Designing a small binder for 7,8-dihydroneopterin aldolase

How can a small protein cover a surface where greasy side chains lie among charges and exposed backbone? This site on 7,8-dihydroneopterin aldolase from Thermoclostridium stercorarium spans strands, loops and a short helix. Covering its nonpolar parts can pay, but polar groups that lose their water generally need new partners.

The target sequence is MLKIKLNNMQFYGYHGVLPEEKKLGQIFQVDVVVYISEECIKNDNLENTVNYVEIYNIVKNEIENQRYNLIEFLAERIAEKIHSFYSKPITRIIVRIRKPSAPINGILDYAEVEVDKNYG

The starting binder, 94 residues long, is EELYFDPSSGNFYTEEVIEAKEKMTEFHTRVMQLAVKGREDKGYSEEDKEEMKELIEMYEEYFNSIKDELGEKDAEIYEMQLKDMKEFYEEVVQ

Computed backbone of the complex, before any changes:
């Protein structure tokens, strides 16, 4: 089992249910972990390999150019887009999204959602 | 001189830059909280307007103190965030 991890990608976006989130925006921090079948490891010639630059760009596009109310839905959309692009080699995708500036009346470092999608 | 890994950006920065980034996040979070409070209260108190203005000014001061040391992506993010806070204050709060 091969894992590719893109950790703590940071983008500016306008996702959120609150009018203030939609107008002020905030930083979103994203982790992505993709799992690739062991059969891809057996061969040094990988035409169906996963390009992490393309995964980065998919995440960037969804954070910066879309506006969703729920970050769990945003995470689902990111996983769907990555899997659609790399449907055969990817067996599992984990997406984590953090909102360090979530306007929660309380003391915490950030709000985080995680989706864990199995395809294999 | 001494560089530390900054997990939020993936860059290596001095301790001073990392501390400034943390302060800027705190200022923005407080601005968000005050923005929500004003909407829920159906108005901004003069004290809250003054606090919000000071937070935005402190954010800008910290940003200006470190922006030449920031990676291009970090600088763009903070510049957009500062712009949005200033516009919100001018258009909604004042």
């Amino acid at each position: 089992m091969l894992k590719i991890k893109l950790n703590n990608m940071q983008f500016y976006g306008y996702h959120g249910v609150l009018p203030e989130e939609k107008k002020l925006g905030q930083i979103f921090q994203v982790d992505v972990v993709v799992y690739i079948s062991e059969e891809c490891i057996k061969n040094d010639n990988l035409e169906n390999t996963v390009n992490y630059v393309e995964i980065y760009n998919i995440v960037k596009n969804e954070i910066e150019n879309q506006r969703y109310n729920l970050i769990e839905f945003l995470a689902e959309r990111i996983a769907e887009k990555i899997h659609s692009f790399y449907s055969k080699p990817i067996t599992r995708i984990i997406v984590r999204i953090r909102k360090p500036s979530a306007p929660i009346n309380g003391i915490l470092d950030y709000a985080e959602v995680e989706v864990d999608k199995n395809y294999g | 001189e001494e560089l530390y890994f900054d997990p939020s950006s993936g860059n290596f920065y001095t301790e001073e830059v990392i501390e400034a980034k943390e302060k800027m996040t705190e200022f923005h979070t407080r601005v968000m909280q005050l923005a929500v409070k004003g909407r829920e209260d159906k108005g901004y108190s003069e004290e809250d307007k003054e606090e919000m203005k000071e937070l935005i000014e402190m954010y800008e001061e910290y940003f200006n103190s470190i922006k030449d040391e920031l990676g291009e992506k970090d600088a763009e993010i903070y510049e957009m965030q500062l712009k949005d806070m200033k516009e919100f204050y001018e258009e909604v709060v004042q």

All structures and binding outcomes here come from computed models of the complex, not from measurement. Each step edits the binder and is compared with the baseline, the best design up to that point.

1. What does K73L do in the binder's third helix? The edit is expected to leave affinity about the same, and the baseline stays. The lysine lies against target F11 and hydrogen-bonds to Y56, but it also sits near the like charge of target K60. Leucine only grazes Y56. Relief from repulsion may offset the lost contacts.

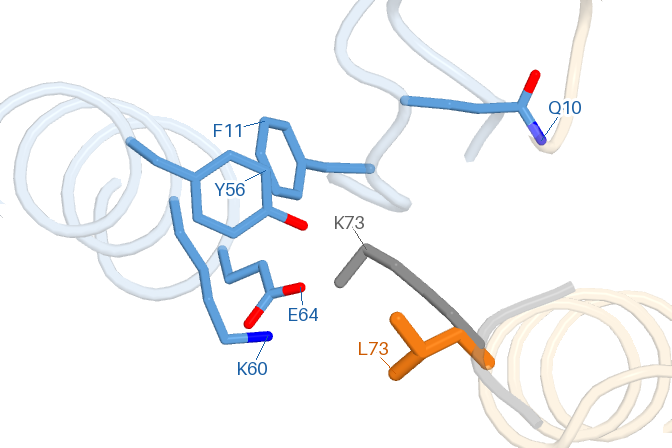
Binder edit K73L near target Q10, F11, Y56, K60 and E64, with the old side chain gray, the new one orange and target residues blue. The close-ups each come from a single predicted structure, whose polar contacts are dashed; the text goes by what most predictions agree on, which may be fewer bonds.

2. How does D74E fare, one position along? It is computed to be favorable and becomes part of the baseline. The aspartate hydrogen-bonds to target Q10, whereas the longer glutamate finds no lasting partner on the target. Binder K73 also loses its bond to target Y56. These contacts do not explain the gain.

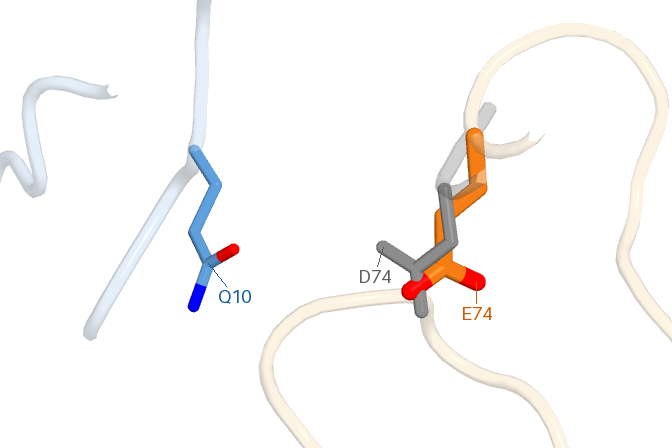
Binder edit D74E beside target Q10.

3. What follows from P7K in a loop together with A35I in the first helix? The design is predicted to bind much more weakly and is set aside. K7 makes a backbone hydrogen bond to target N8, which the proline only brushes in this baseline, and I35 adds target L24 to alanine's contact with E20. Other contacts appear too, but binder H28 loses its hold on target G25 and Q26, and binder M32 leaves target P103. The branched isoleucine may displace the helix, though either edit could be responsible.

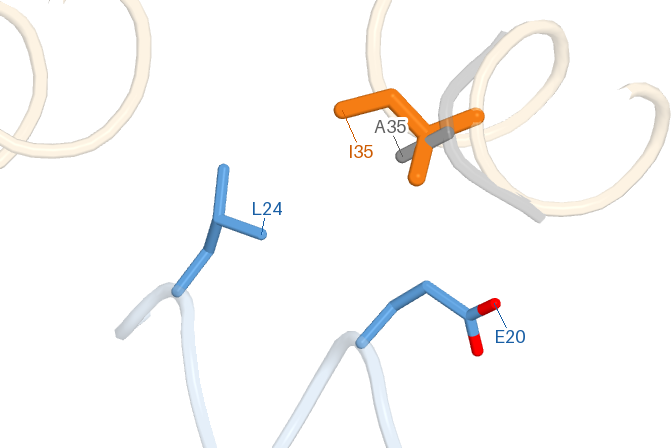
Binder edit A35I with target E20 and L24.

4. What is the effect of M32N in the first helix? It is expected to reduce affinity sharply, so methionine stays. M32 fits against target E20, E21, L24 and P103, while asparagine just skims L24, S101 and P103. Hydrogen bonds from binder H28 to the target G25 backbone and from binder T29 to target S101 also disappear. A long, flexible, nonpolar chain probably bridges the target's helix and loop in a way that a short amide cannot.

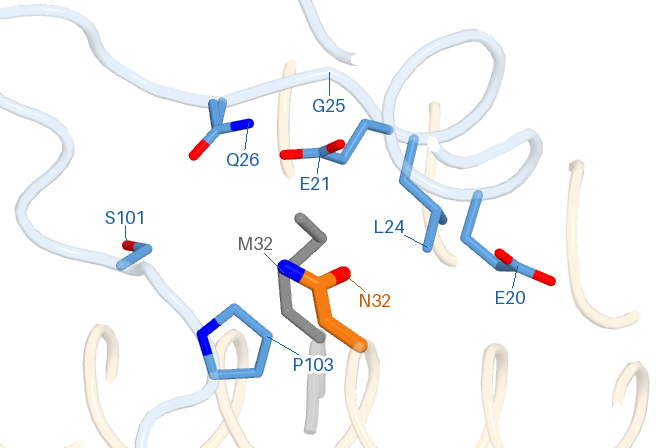
Binder edit M32N among target E20, E21, L24, G25, Q26, S101 and P103.

5. How does T29Y compare, a helical turn earlier? It is inferior by the score and is dropped. Threonine hydrogen-bonds to target S101, but tyrosine merely rests against it, and binder Q33 no longer packs with target P103. The large ring seems to suit this loop less well than a compact side chain with a hydroxyl close to the helix.

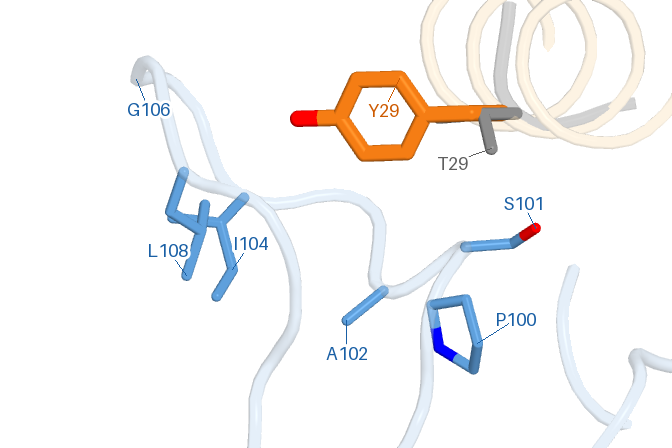
Binder edit T29Y with target P100, S101, A102, I104, G106 and L108.

6. What happens when H28R in the first helix joins F88L in the third? The pair is computed to be strongly unfavorable and is not kept. Histidine bonds to the target G25 backbone and S101 while lying against Q26; arginine bonds only to the backbone of L24 and G25. Leucine retains phenylalanine's contact with target L24 but loses K23. Binder I77 also leaves target I27, and binder D84 loses its bond to target Y12 and its packing with Y14. Both rings may help seat the helices, but their effects cannot be separated.

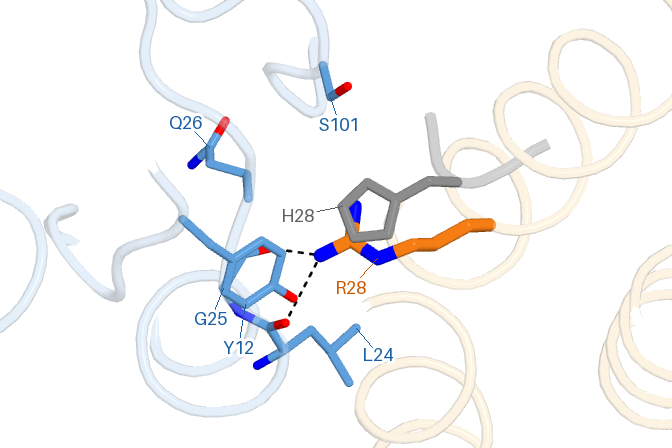
Binder edit H28R with target Y12, L24, G25, Q26 and S101.

7. What do I77L and M80Q do together in the third helix? This design is predicted to bind more tightly, and both edits enter the baseline. Isoleucine contacts target Y12 and I27, and leucine, branching farther from the backbone, also reaches Q10 and F11. Glutamine preserves methionine's packing with target Y12 and adds a hydrogen bond to Y14. Binder Y78 gains contact with target I27, although binder H28 loses its bond to the G25 backbone. Wider strand coverage and the new bond could each contribute.

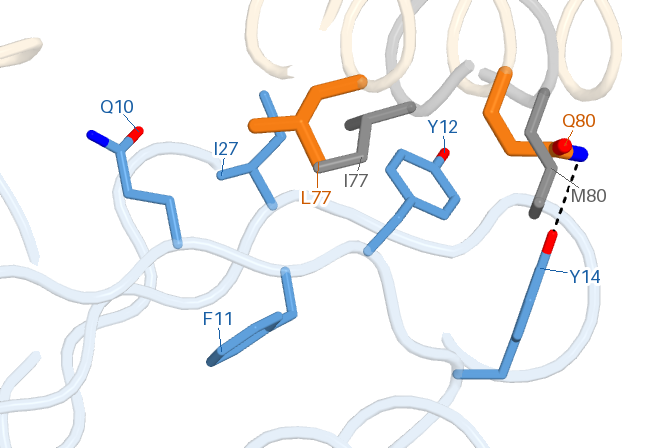
Binder edits I77L and M80Q with target Q10, F11, Y12, Y14 and I27.

8. Where do F12W in a binder strand and D84P in the third helix lead? Predicted binding is essentially unchanged, and neither edit is adopted. Binder position 12 has no regular target contact with either ring. Proline keeps aspartate's contact with target L24 but gives up its packing and hydrogen bond with Y14. The bonds from binder P7 to target N8 and from binder Q80 to target Y14 also go, while binder Q81 gains target I27. Shedding a partly covered charge might compensate, though the contacts alone leave the tie unexplained.

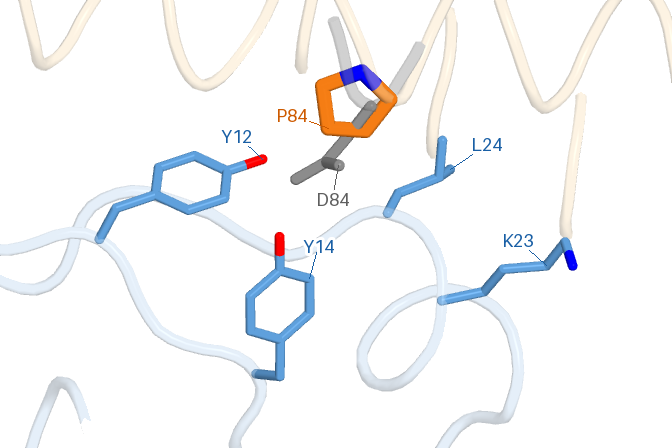
Binder edit D84P with target Y12, Y14, K23 and L24.

9. What comes of adding a hydroxyl with F88Y? The edit is neutral by the score, so phenylalanine remains. Either ring lies against target K23 and L24, and the hydroxyl makes no new bond to the target. The aromatic face they share probably supplies the useful contact.

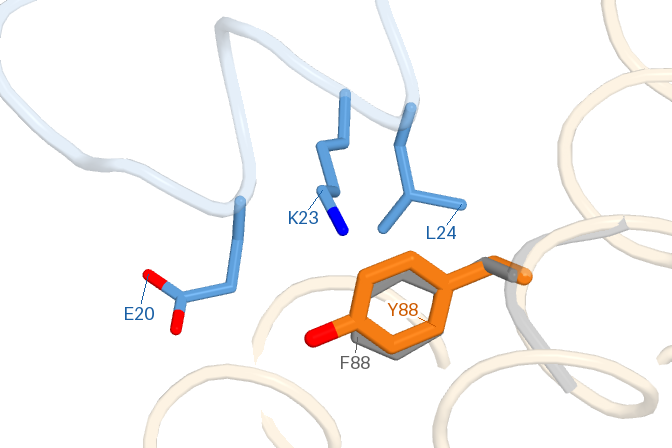
Binder edit F88Y near target E20, K23 and L24.

10. How do A35S and R39L affect the design, a turn apart in the first helix? Together they are expected to reduce affinity greatly, and both are discarded. Serine touches target E20 just as alanine does. Leucine also touches E20, but arginine's salt bridge to it and contact with target P19 are gone. Leaving that acidic group without its positive partner is a likely cause, although serine may carry a cost of its own.

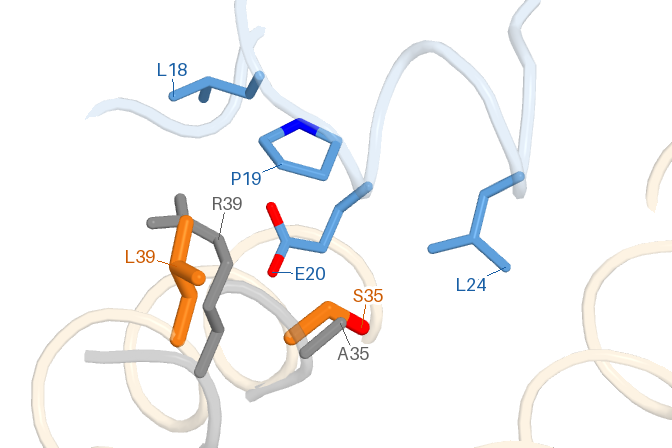
Binder edits R39L and A35S with target L18, P19, E20 and L24.

11. What does Y78Q change in the third helix? It is computed to be neither favorable nor unfavorable, and the baseline stands. Tyrosine leans on target I27, which glutamine hardly reaches. That contact appears dispensable, perhaps because binder L77 already covers I27.

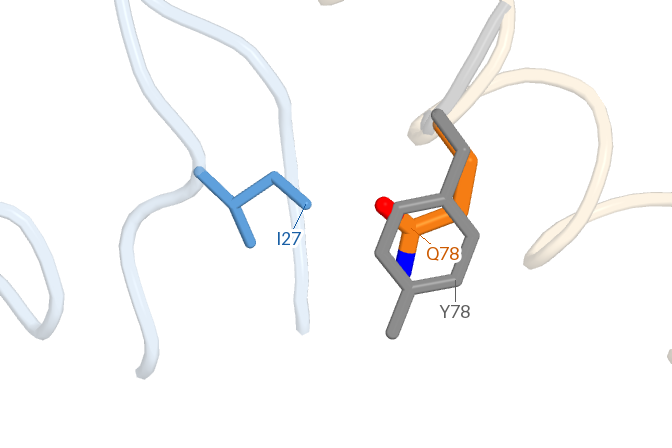
Binder edit Y78Q beside target I27.

12. What results from swapping an acid for an amide with D84N? The edit is expected to enhance affinity and is carried forward. Aspartate bonds to target Y14 and packs with Y14 and L24. Asparagine keeps the Y14 bond and L24 packing, and adds hydrogen bonds to target Y12 and the L24 backbone, though binder Q80 loses its bond to Y14. Unlike a charged aspartate or a proline, the amide can donate hydrogen bonds as well as accept them, which plausibly suits these tyrosine hydroxyls and the nearby backbone.

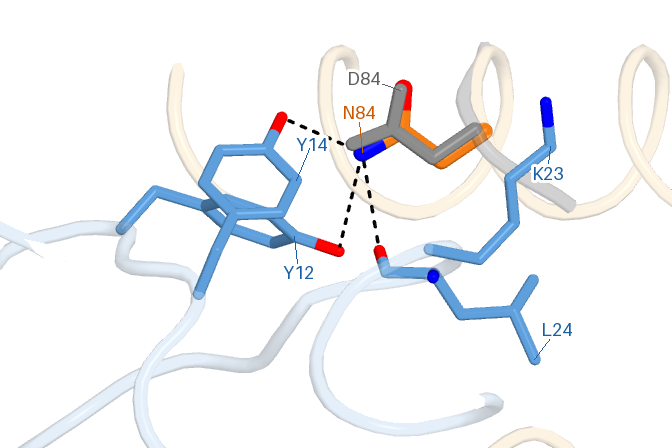
Binder edit D84N with target Y12, Y14, K23 and L24.

13. What does F27K do in the binder's first helix? The design is predicted to bind about as tightly as the baseline, which is retained. Neither side chain makes a persistent target contact, and binder M32 slips off target P103 without an evident penalty. This position seems to lie outside the interface, although the result says little about the binder's own stability.

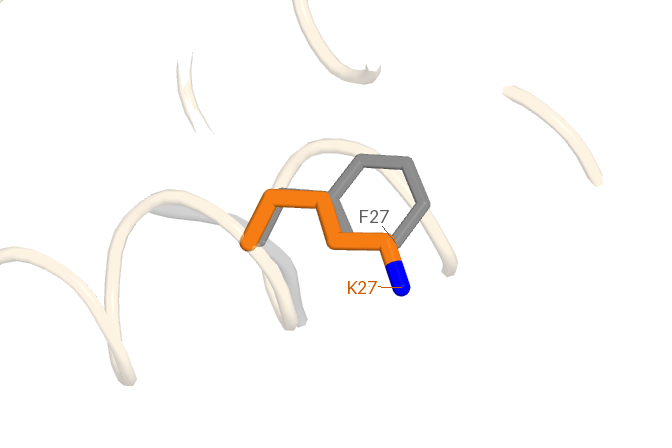
Binder edit F27K, with no target residue close enough to be drawn.

14. How does the loop edit P7L combine with Q81K in the third helix? The combination is far inferior by the score and is left behind. Proline's backbone hydrogen bond to target N8 gives way to a glancing contact. Lysine keeps glutamine's packing with target Y12 and adds I27, while binder V36 loses target P103 and binder Y78 loses target I27. A looser loop or a charge against nonpolar surface could be costly, but neither edit is tested alone.

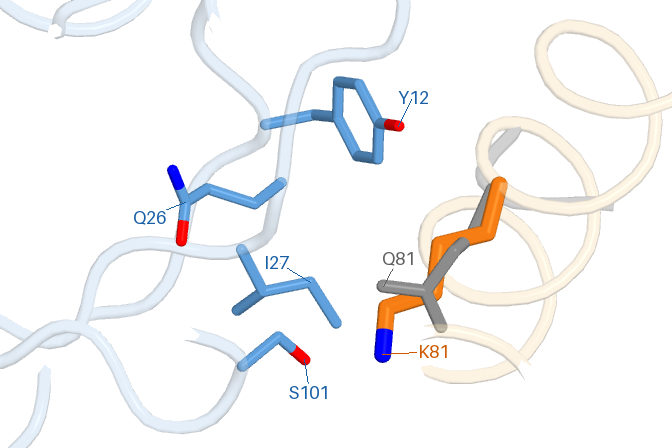
Binder edit Q81K with target Y12, Q26, I27 and S101.

15. What is the outcome of E91T, late in the third helix? Affinity is expected to hold roughly steady, and glutamate stays. E91 forms a salt bridge with target K23, whereas threonine has no stable target contact. This ion pair is probably exposed enough that water replaces it at little cost.

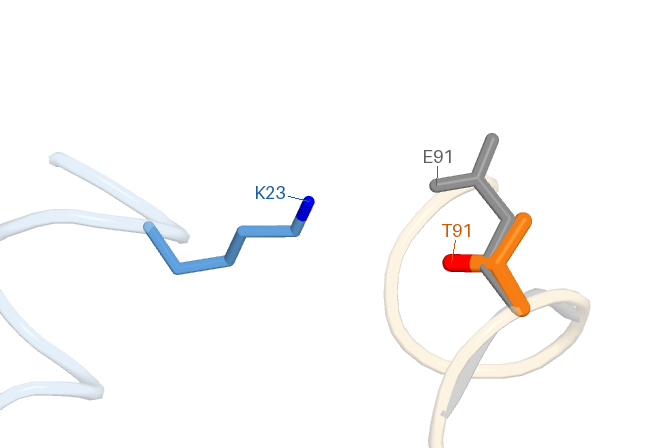
Binder edit E91T beside target K23.

16. What does an extra carbon do in V36I, in the first helix? The edit is computed to make little difference and is not taken up. Isoleucine keeps valine's contacts with target E20 and P103 and extends to L18. Binder M32 gains contact with target E20, but binder Q33 loses its hydrogen bond to the target I104 backbone. The extra packing and the lost bond may cancel.

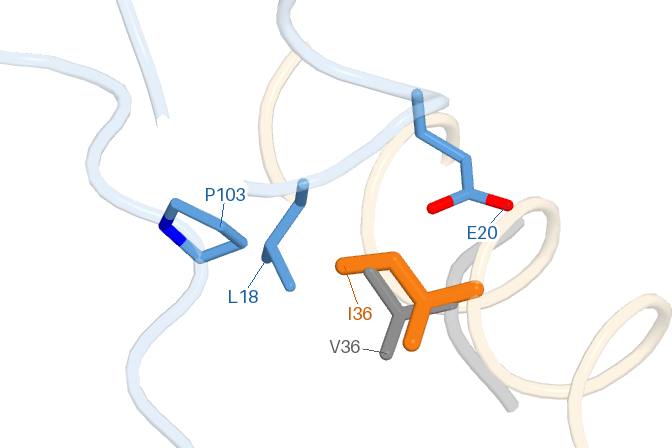
Binder edit V36I with target L18, E20 and P103.

The best design carries D74E, I77L, M80Q and D84N. It is predicted to bind much more tightly than the starting binder, and its interface is modelled with confidence.

Its sequence is EELYFDPSSGNFYTEEVIEAKEKMTEFHTRVMQLAVKGREDKGYSEEDKEEMKELIEMYEEYFNSIKDELGEKEAELYEQQLKNMKEFYEEVVQ

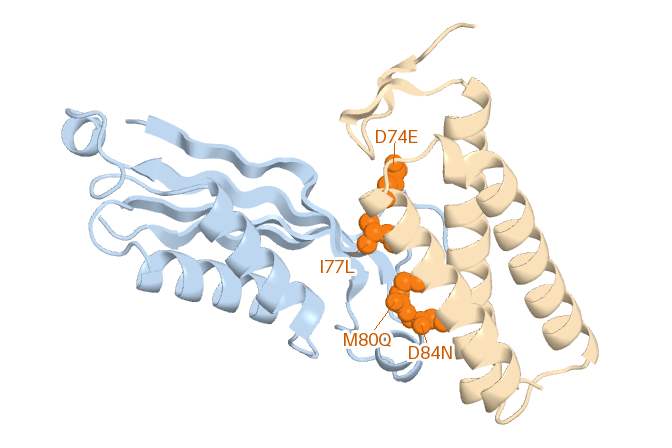
The whole final complex, with the target pale blue, the binder pale orange and side chains that differ from the start shown as orange spheres.

What does this target want from a binder? The predictions favor two helices with a close mix of nonpolar and polar contacts. On the first, they favor long, nonpolar M32 against target E21, L24 and P103, and compact T29 over tyrosine beside target S101. Binder position 36 accepts valine or isoleucine. Paired edits suggest, less firmly, keeping H28 by target Q26 and S101, small A35 and positive R39 at target E20, and P7 in the loop.

On the third helix, the predictions favor L77 with Q80 across the strand bearing target Y12, and the neutral amide N84 bonding to target Y12, Y14 and the L24 backbone. Glutamate is preferred to aspartate at binder position 74, for no visible reason. Either phenylalanine or tyrosine serves at 88, against target K23 and L24, and neutral Q81 is the safer choice beside target Y12. Binder positions 27, 73, 78 and 91 tolerate the replacements tried.

The predictions argue against a short polar residue at 32, a bulky ring at 29 and, probably, removing the charge that faces target E20. Extra contact is best avoided when it costs the fit of neighboring residues.